# Reading the interface between a nanobody and IscX

The starting design is a 123-residue nanobody that sits across a helix and the following loop of its target, the FeS assembly protein IscX.

Target sequence: MMCKALDGNIPYNNSKKHYTSSRIKLSKGRPDMGLRWTDTIDIAIELSEAHPDVDPQWVRFTDMHAWICALPEFSDDPTKSTEGLLEAIQMAWIDEAN

Starting binder: EVQLVESGGRLVRTGGSLRLSCAASGFTSSTYIMGWFRQAPGKEREVVAAIIVGVDKPWHADFVKGRFTISRDNAKNTVYLQMNSLKPEDTAVYYCAAISGLGGVDSGITMYWGQGTQVTVSS

Backbone model:
């Protein structure tokens, strides 16, 4: 049994949110610098660039946690992650790698 | 087995300096996080500083920036907390901690704790 994602379900996107913040943030000046745990999409982008040979579907959360904290721009408390945040980051990373 | 052994806690005067050490053993991962937490009487345990082993990237809580510095000695697998300009409110038990994965664990995140070392800052 394999047919998994039969429904290539492309949901209705509120396109106003996603790409505006991501791209402008990189080109704009100096807001508060540093990634926090809640910046899940931006973290996933950094992970895909820092670890291009890693398949995020098979990543261990302990490895991903350490790699997130090691990102140069990451400045949040390394001990405050949650499983839900790590799952969100993994899902965003999978999307970015495709 | 992961083991963390702290040392260096003692009585010091306000304005003094102290260095805490934490020797780690039993880790098999190349990248993990070590840090220092503290707990004063009647208060919750709070993070003081952390370092990402492997890249040796430090992080410090705002209330200790400029006064405390975390560092690591690669050759000894030992993490240090240099504490300068000590104040009475720094009085606490200081705990070494590590965050590392256990093989086969569902969430993959586990914290390991040392026994703690007492730091007392007198006026």
């Amino acid at each position: 049994m394999m047919c998994k994602a039969l429904d290539g379900n492309i949901p209705y996107n509120n396109s106003k949110k996603h790409y505006t913040s991501s791209r402008i943030k990189l080109s704009k000046g100096r807001p508060d610098m540093g990634l926090r745990w809640t910046d899940t999409i931006d973290i996933a982008i950094e992970l895909s660039e820092a670890h291009p040979d890693v398949d995020p579907q098979w990543v261990r959360f302990t490895d991903m946690h350490a790699w997130i904290c090691a990102l140069p721009e990451f400045s949040d408390d390394p001990t405050k992650s949650t499983e839900g945040l790590l799952e969100a980051i993994q899902m965003a990373w999978i999307d970015e790698a495709n | 087995e992961v083991q963390l052994v702290e040392s260096g806690g003692r009585l010091v005067r306000t304005g003094g300096s102290l260095r805490l050490s934490c020797a780690a053993s039993g880790f098999t991962s190349s990248t993990y996080i070590m840090g220092w937490f503290r707990q004063a009487p009647g208060k919750e345990r709070e993070v003081v500083a952390a370092i990402i082993v492997g890249v040796d990237k430090p992080w410090h809580a705002d209330f200790v920036k400029g006064r405390f510095t975390i560092s690591r000695d690669n050759a000894k697998n030992t993490v240090y907390l240099q504490m300068n300009s000590l104040k009475p409110e720094d009085t606490a038990v200081y705990y070494c901690a590590a965050i590392s994965g256990l093989g086969g664990v569902d969430s993959g995140i586990t914290m390991y704790w040392g026994q703690g070392t007492q730091v007392t800052v007198s006026s």

Residues are numbered sequentially along each chain, without an antibody scheme. The binder's CDR1 and CDR3 loops meet the helix around target His65 and Ala66. CDR2 covers the helix's end and follows the target loop to Pro78, while framework Phe37 rests against target Thr79. All structures and effects described here are computed predictions and may not reflect real binding.

## The helix and the loop beyond it

Does the binder attach better after T31N? No, it is predicted to attach about as before. Binder Thr31 leans on target Ala66, whereas asparagine finds no lasting partner, so that contact seems dispensable. The starting design stays.

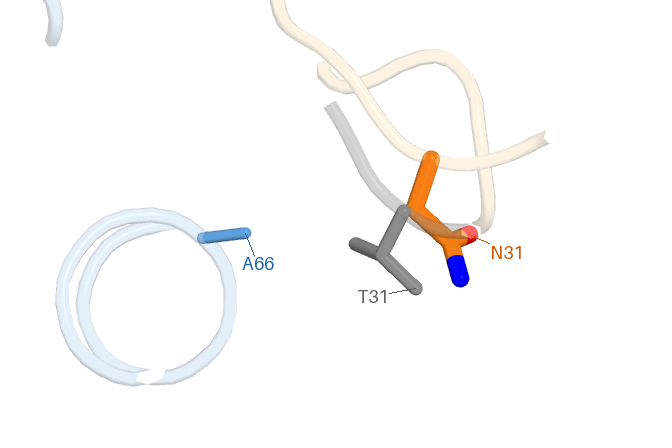
T31N beside target Ala66, with the old side chain gray, the new one orange and target residues blue. Only one of the repeated predictions is pictured each time, with dashes for its possible hydrogen bonds; the text follows the consensus of the predictions, so the two can differ.

Does the W59S/S100R/G101N variant hold on more tightly? Seemingly not; its modelled grip loosens greatly, and it has no reliable placement. Binder Trp59 normally covers target Asp76 to Pro78 and hydrogen-bonds to the backbone of Ser75 and Asp76. Serine cannot fill that space, though the other two changes, near target Thr62, may also hurt.

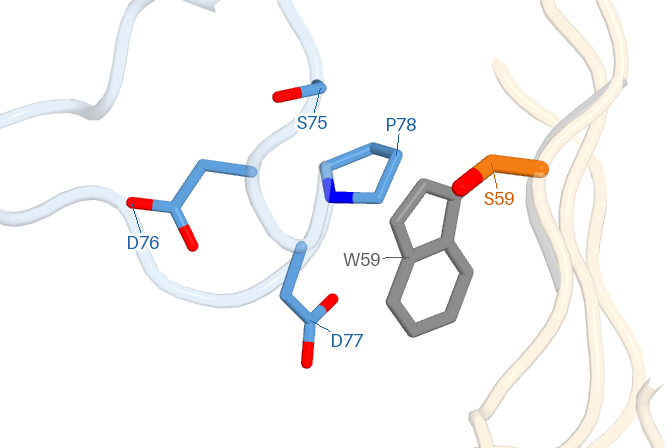
W59S laid onto the earlier pose, with target Ser75 to Pro78.

Does I52V damage the interface? No, it is predicted to benefit binding. Valine is one carbon smaller and touches the same target residues, Cys69 and Ala70. It may fit more comfortably, but the contacts do not explain the gain. This becomes the best design so far.

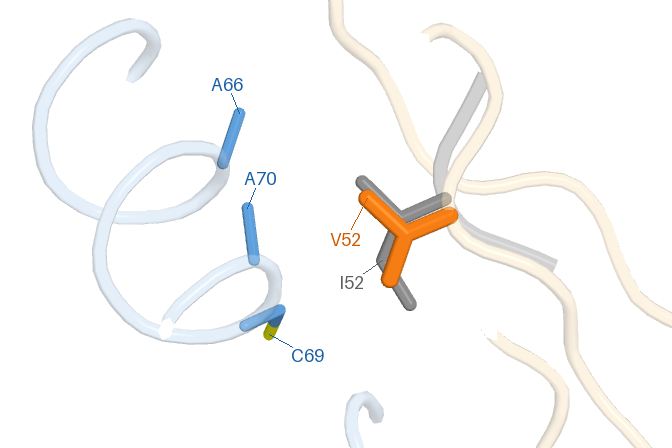
I52V with target Ala66, Cys69 and Ala70.

Is V52T/G54K/I99T/S107P expected to keep, gain or lose binding? It is likely to lose a great deal. Binder Lys54 forms a salt bridge with target Asp63, but the pose shifts: binder residue 52 leaves target Ala70, and binder residues 37 and 99 leave target Thr79. The polar threonines may be poor substitutes for hydrocarbon side chains.

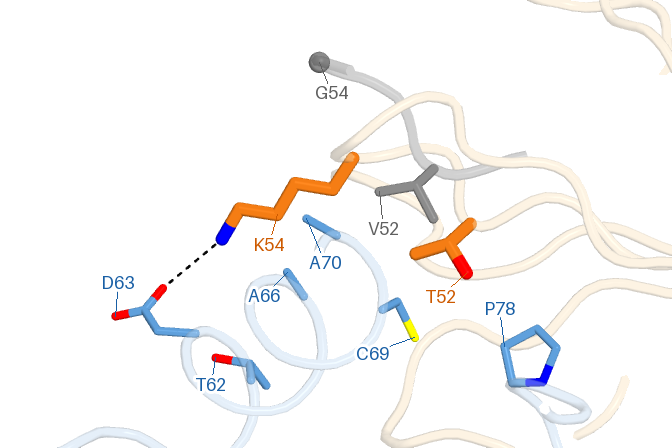
V52T and G54K with target Asp63, Ala66, Cys69 and Ala70.

## Around target Pro78 and His65

What's the likely effect of A50I/G101Y/G104R/I109K? A predicted loss in binding. Binder Ile50 reaches beyond target Pro78 to Thr79, and binder Tyr101 spreads over target Phe61, Thr62, His65 and Leu86. Binder Arg104 only grazes the surface, while Lys109 gives up isoleucine's light contacts. More contact evidently need not mean a better fit.

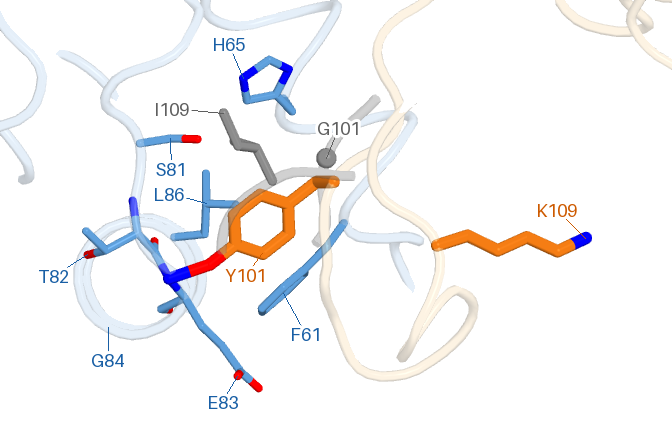
G101Y and I109K with target residues including Phe61, His65 and Leu86.

After Y32G/A50L/G108S, does the binder attach better? No, it is predicted to attach far less well, with no dependable pose. Binder Ala50 sits against target Pro78, where leucine may be too bulky. Removing binder Tyr32, which brushes target Ala66, could also make CDR1 floppier.

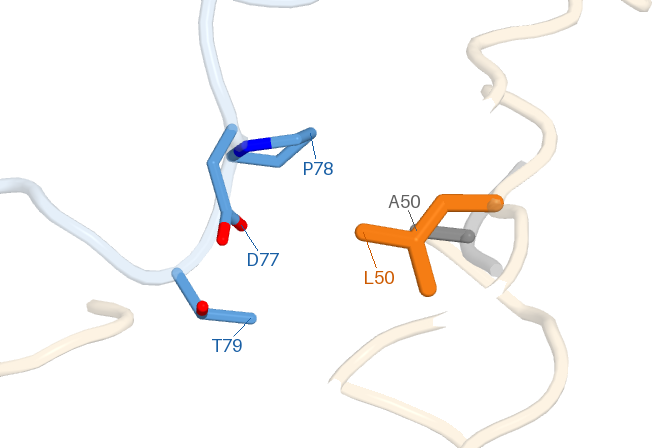
A50L with target Asp77, Pro78 and Thr79.

Does the T31N/G108L/I109L variant hold on more tightly? Seemingly yes, in the prediction. Binder residue 31 trades target Ala66 for a hydrogen bond to Asp63. Binder Leu109 settles against target Thr62 and His65, where isoleucine only skimmed the surface, and binder Leu108 has no steady partner. T31N alone made little difference earlier, so the gain probably involves the other changes. All three carry forward.

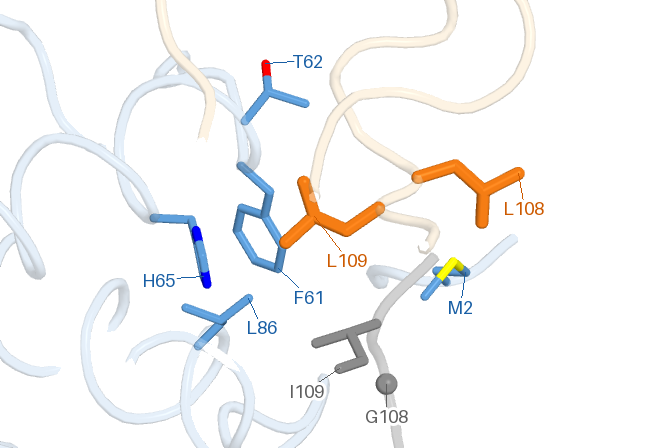
I109L and G108L near target Thr62, His65 and Leu86, with the old binder laid onto the new pose.

## CDR2 and its neighbours

Does V53I damage the interface? Yes, predicted binding suffers. Neither side chain makes lasting contact with the target, so the contacts offer no explanation. The extra carbon might disturb the shape of CDR2.

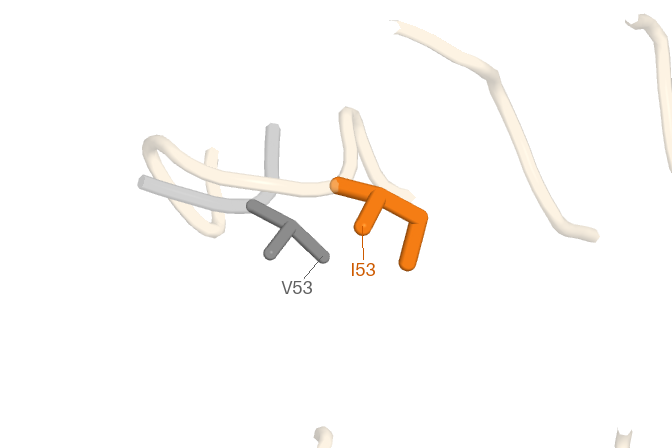
V53I, with no target residue near enough to draw.

Should we expect S29T/A50V/L108K to keep, gain or lose binding? It is likely to lose binding. Binder residue 29 gives up a faint touch on target Thr62, and binder Lys108 just reaches target Thr62 and Glu83. Binder Val50 still meets target Pro78, but its branching may crowd the ring.

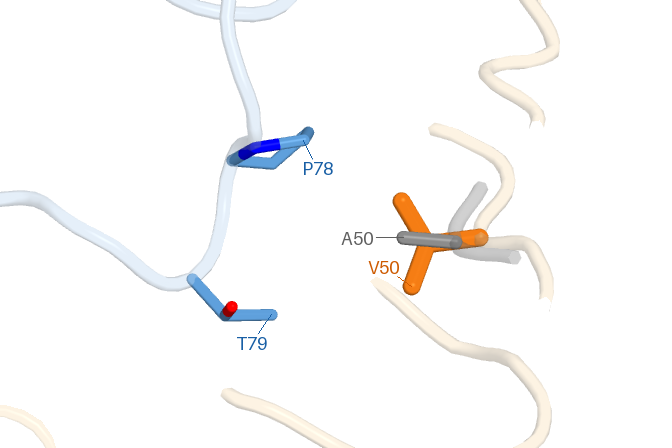
A50V with target Pro78 and Thr79.

What's the likely effect of N31Y/K57M/W59K/I99V? A large predicted loss, with no convincing placement. Binder Lys57 normally hydrogen-bonds to the backbone of target Cys69, Leu71 and Phe74, and methionine lacks the amino group to do so. The binder's Trp59 ring and Asn31 amide go too, so no single cause stands out.

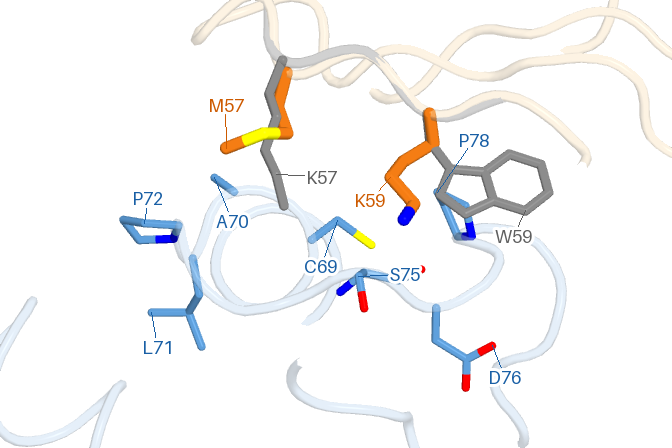
W59K and K57M laid onto the earlier pose, with target Cys69, Leu71, Ser75 and Pro78.

## CDR3 and both ends of the helix

Does the binder attach better after G54S/I99L/S100G/S107N? Yes, it is predicted to attach better. Binder Ser107 only grazed target Phe61; asparagine lies against target Arg60 and Phe61 and hydrogen-bonds to the latter's backbone. Binder Leu99 keeps the contacts with target His65 and Thr79, while binder Ser54 and Gly100 touch only lightly. No change can be credited alone, and all four join the best design so far.

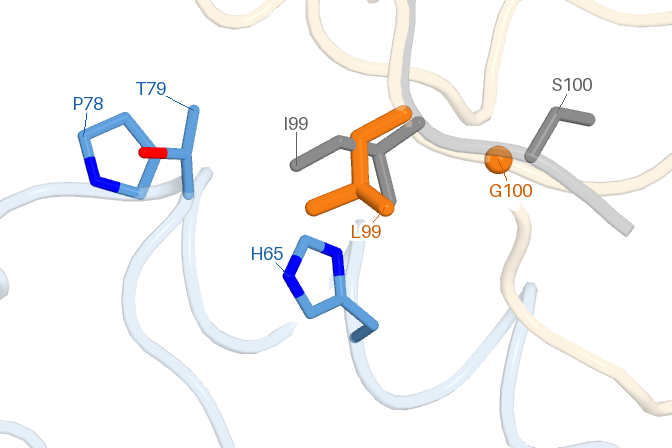
I99L and S100G with target His65, Pro78 and Thr79.

Does V52L/N107Y/L108G/L109I harm the interface? Yes, binding is expected to suffer badly. Binder Tyr107 loses asparagine's contacts, while Ile109 keeps leucine's. Binder Leu52 additionally reaches target Ala66, and binder Val55 comes off target Ala70, suggesting that the longer side chain nudges CDR2 away.

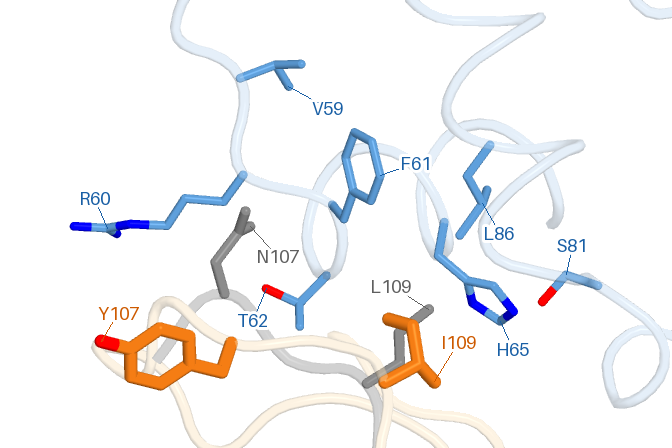
L109I and N107Y with target Arg60, Phe61, Thr62 and His65.

Is V52N/N107G/T110F expected to keep, gain or lose binding? It is likely to lose heavily, and its position becomes uncertain. Binder Asn52 would put a polar amide against nonpolar target Cys69 and Ala70, a plausible mismatch. Binder Gly107 and bulky Phe110 could also reshape CDR3.

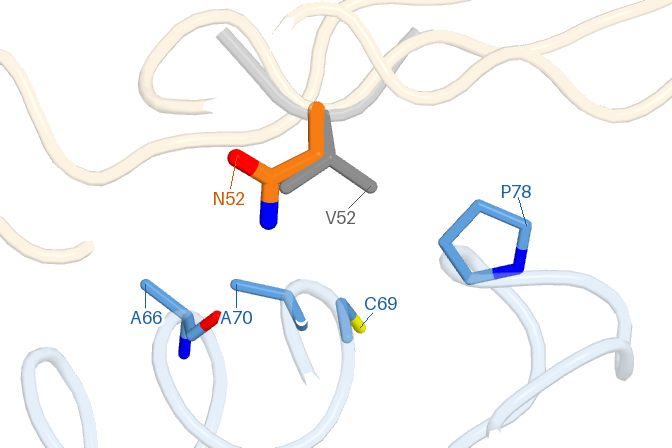
V52N laid onto the earlier pose, with target Ala66, Cys69, Ala70 and Pro78.

What is N31K/S54K/N107M likely to do? It brings a large loss in predicted binding. Binder Lys31 turns the hydrogen bond with target Asp63 into a salt bridge, but binder Lys54 finds no partner and Met107 makes only glancing contact. Binder Val52 also slips off target Ala70. Again, pairing charges at Asp63 seems unable to offset the accompanying costs.

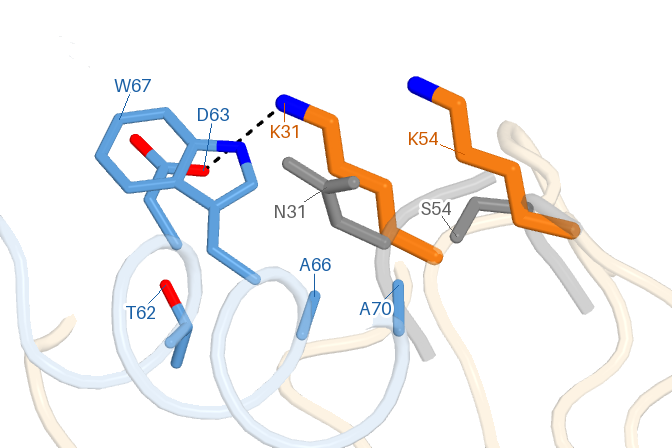
N31K and S54K with target Asp63, Ala66 and Ala70.

After N31I/G103D/N107P/L108G, does the binder attach better? No, it is predicted to attach less well. None of the new residues holds a steady contact, and the hydrogen bonds to target Asp63 and Phe61 disappear. Binder Ile33 and Leu99 also leave target His65, so the disturbance seems to spread.

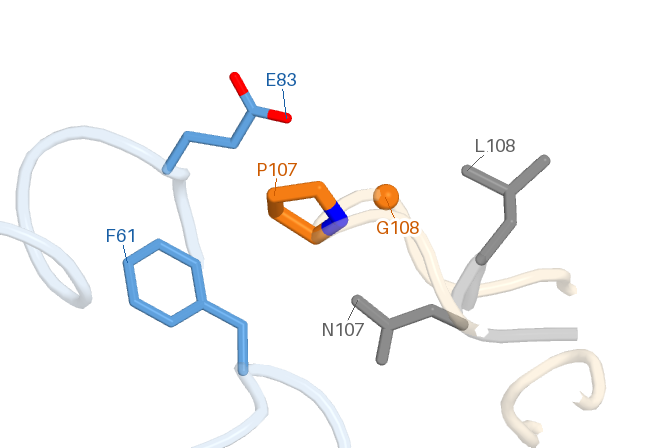
N107P and L108G with target Phe61 and Glu83, the old binder laid onto the new pose.

Does the N31H/K57F/G103R/L108Y variant hold on more tightly? Seemingly not; its computed grip loosens sharply, and no trustworthy pose emerges. Phenylalanine cannot make binder Lys57's hydrogen bonds to the target backbone. That is a plausible cause, though the other three changes may contribute.

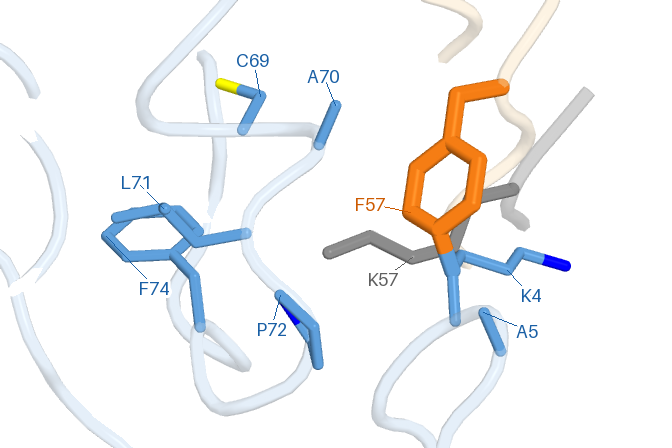
K57F with target residues including Cys69, Leu71 and Phe74.

Does N107I tighten the hold? Seemingly not; the predicted grip stays similar. Isoleucine gives up the contacts with target Arg60 and Phe61, including the backbone hydrogen bond. Binder Asn107 stays, but it appears dispensable, so losing its contacts probably does not explain the earlier setbacks by itself.

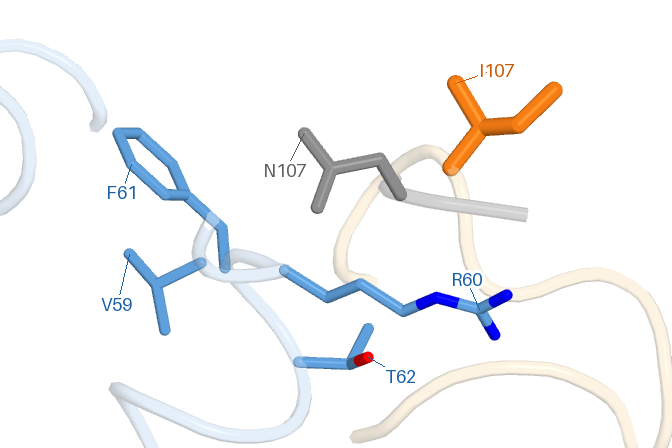
N107I with target Val59, Arg60, Phe61 and Thr62.

## The whole interface

The best design overall carries T31N/I52V/G54S/I99L/S100G/S107N/G108L/I109L. It is predicted to bind far better than the start, with a confidently modelled interface.

Final binder: EVQLVESGGRLVRTGGSLRLSCAASGFTSSNYIMGWFRQAPGKEREVVAAIVVSVDKPWHADFVKGRFTISRDNAKNTVYLQMNSLKPEDTAVYYCAALGGLGGVDNLLTMYWGQGTQVTVSS

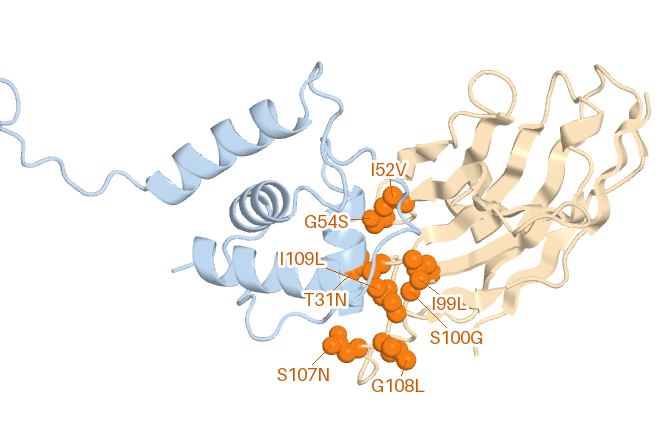
The final complex, with the target pale blue, the binder pale orange and side chains that differ from the start as orange spheres.

The predictions favor a closely fitted nonpolar centre. Binder Ile33, Leu99 and Leu109 gather around target His65, binder Val52 and Val55 cover target Ala70, and binder Ala50 and Phe37 meet target Pro78 and Thr79, respectively. Valine at binder position 52 is the only gain traced to a single change.

They also favor keeping binder Lys57, whose amino group bonds to backbone at the helix's end, and Trp59, whose broad ring covers the target loop. Every variant replacing either fares far worse, although always alongside other changes. At the rim, binder Asn31 bonds to target Asp63 and the backbone of binder Gly104 to target Arg60, while binder position 107 accepts asparagine or isoleucine.

The predictions discourage enlarging binder Val53 to isoleucine. Less directly, from combined changes, they discourage enlarging binder Ala50, putting leucine or a polar residue at binder position 52, and trading snug packing for a salt bridge to target Asp63.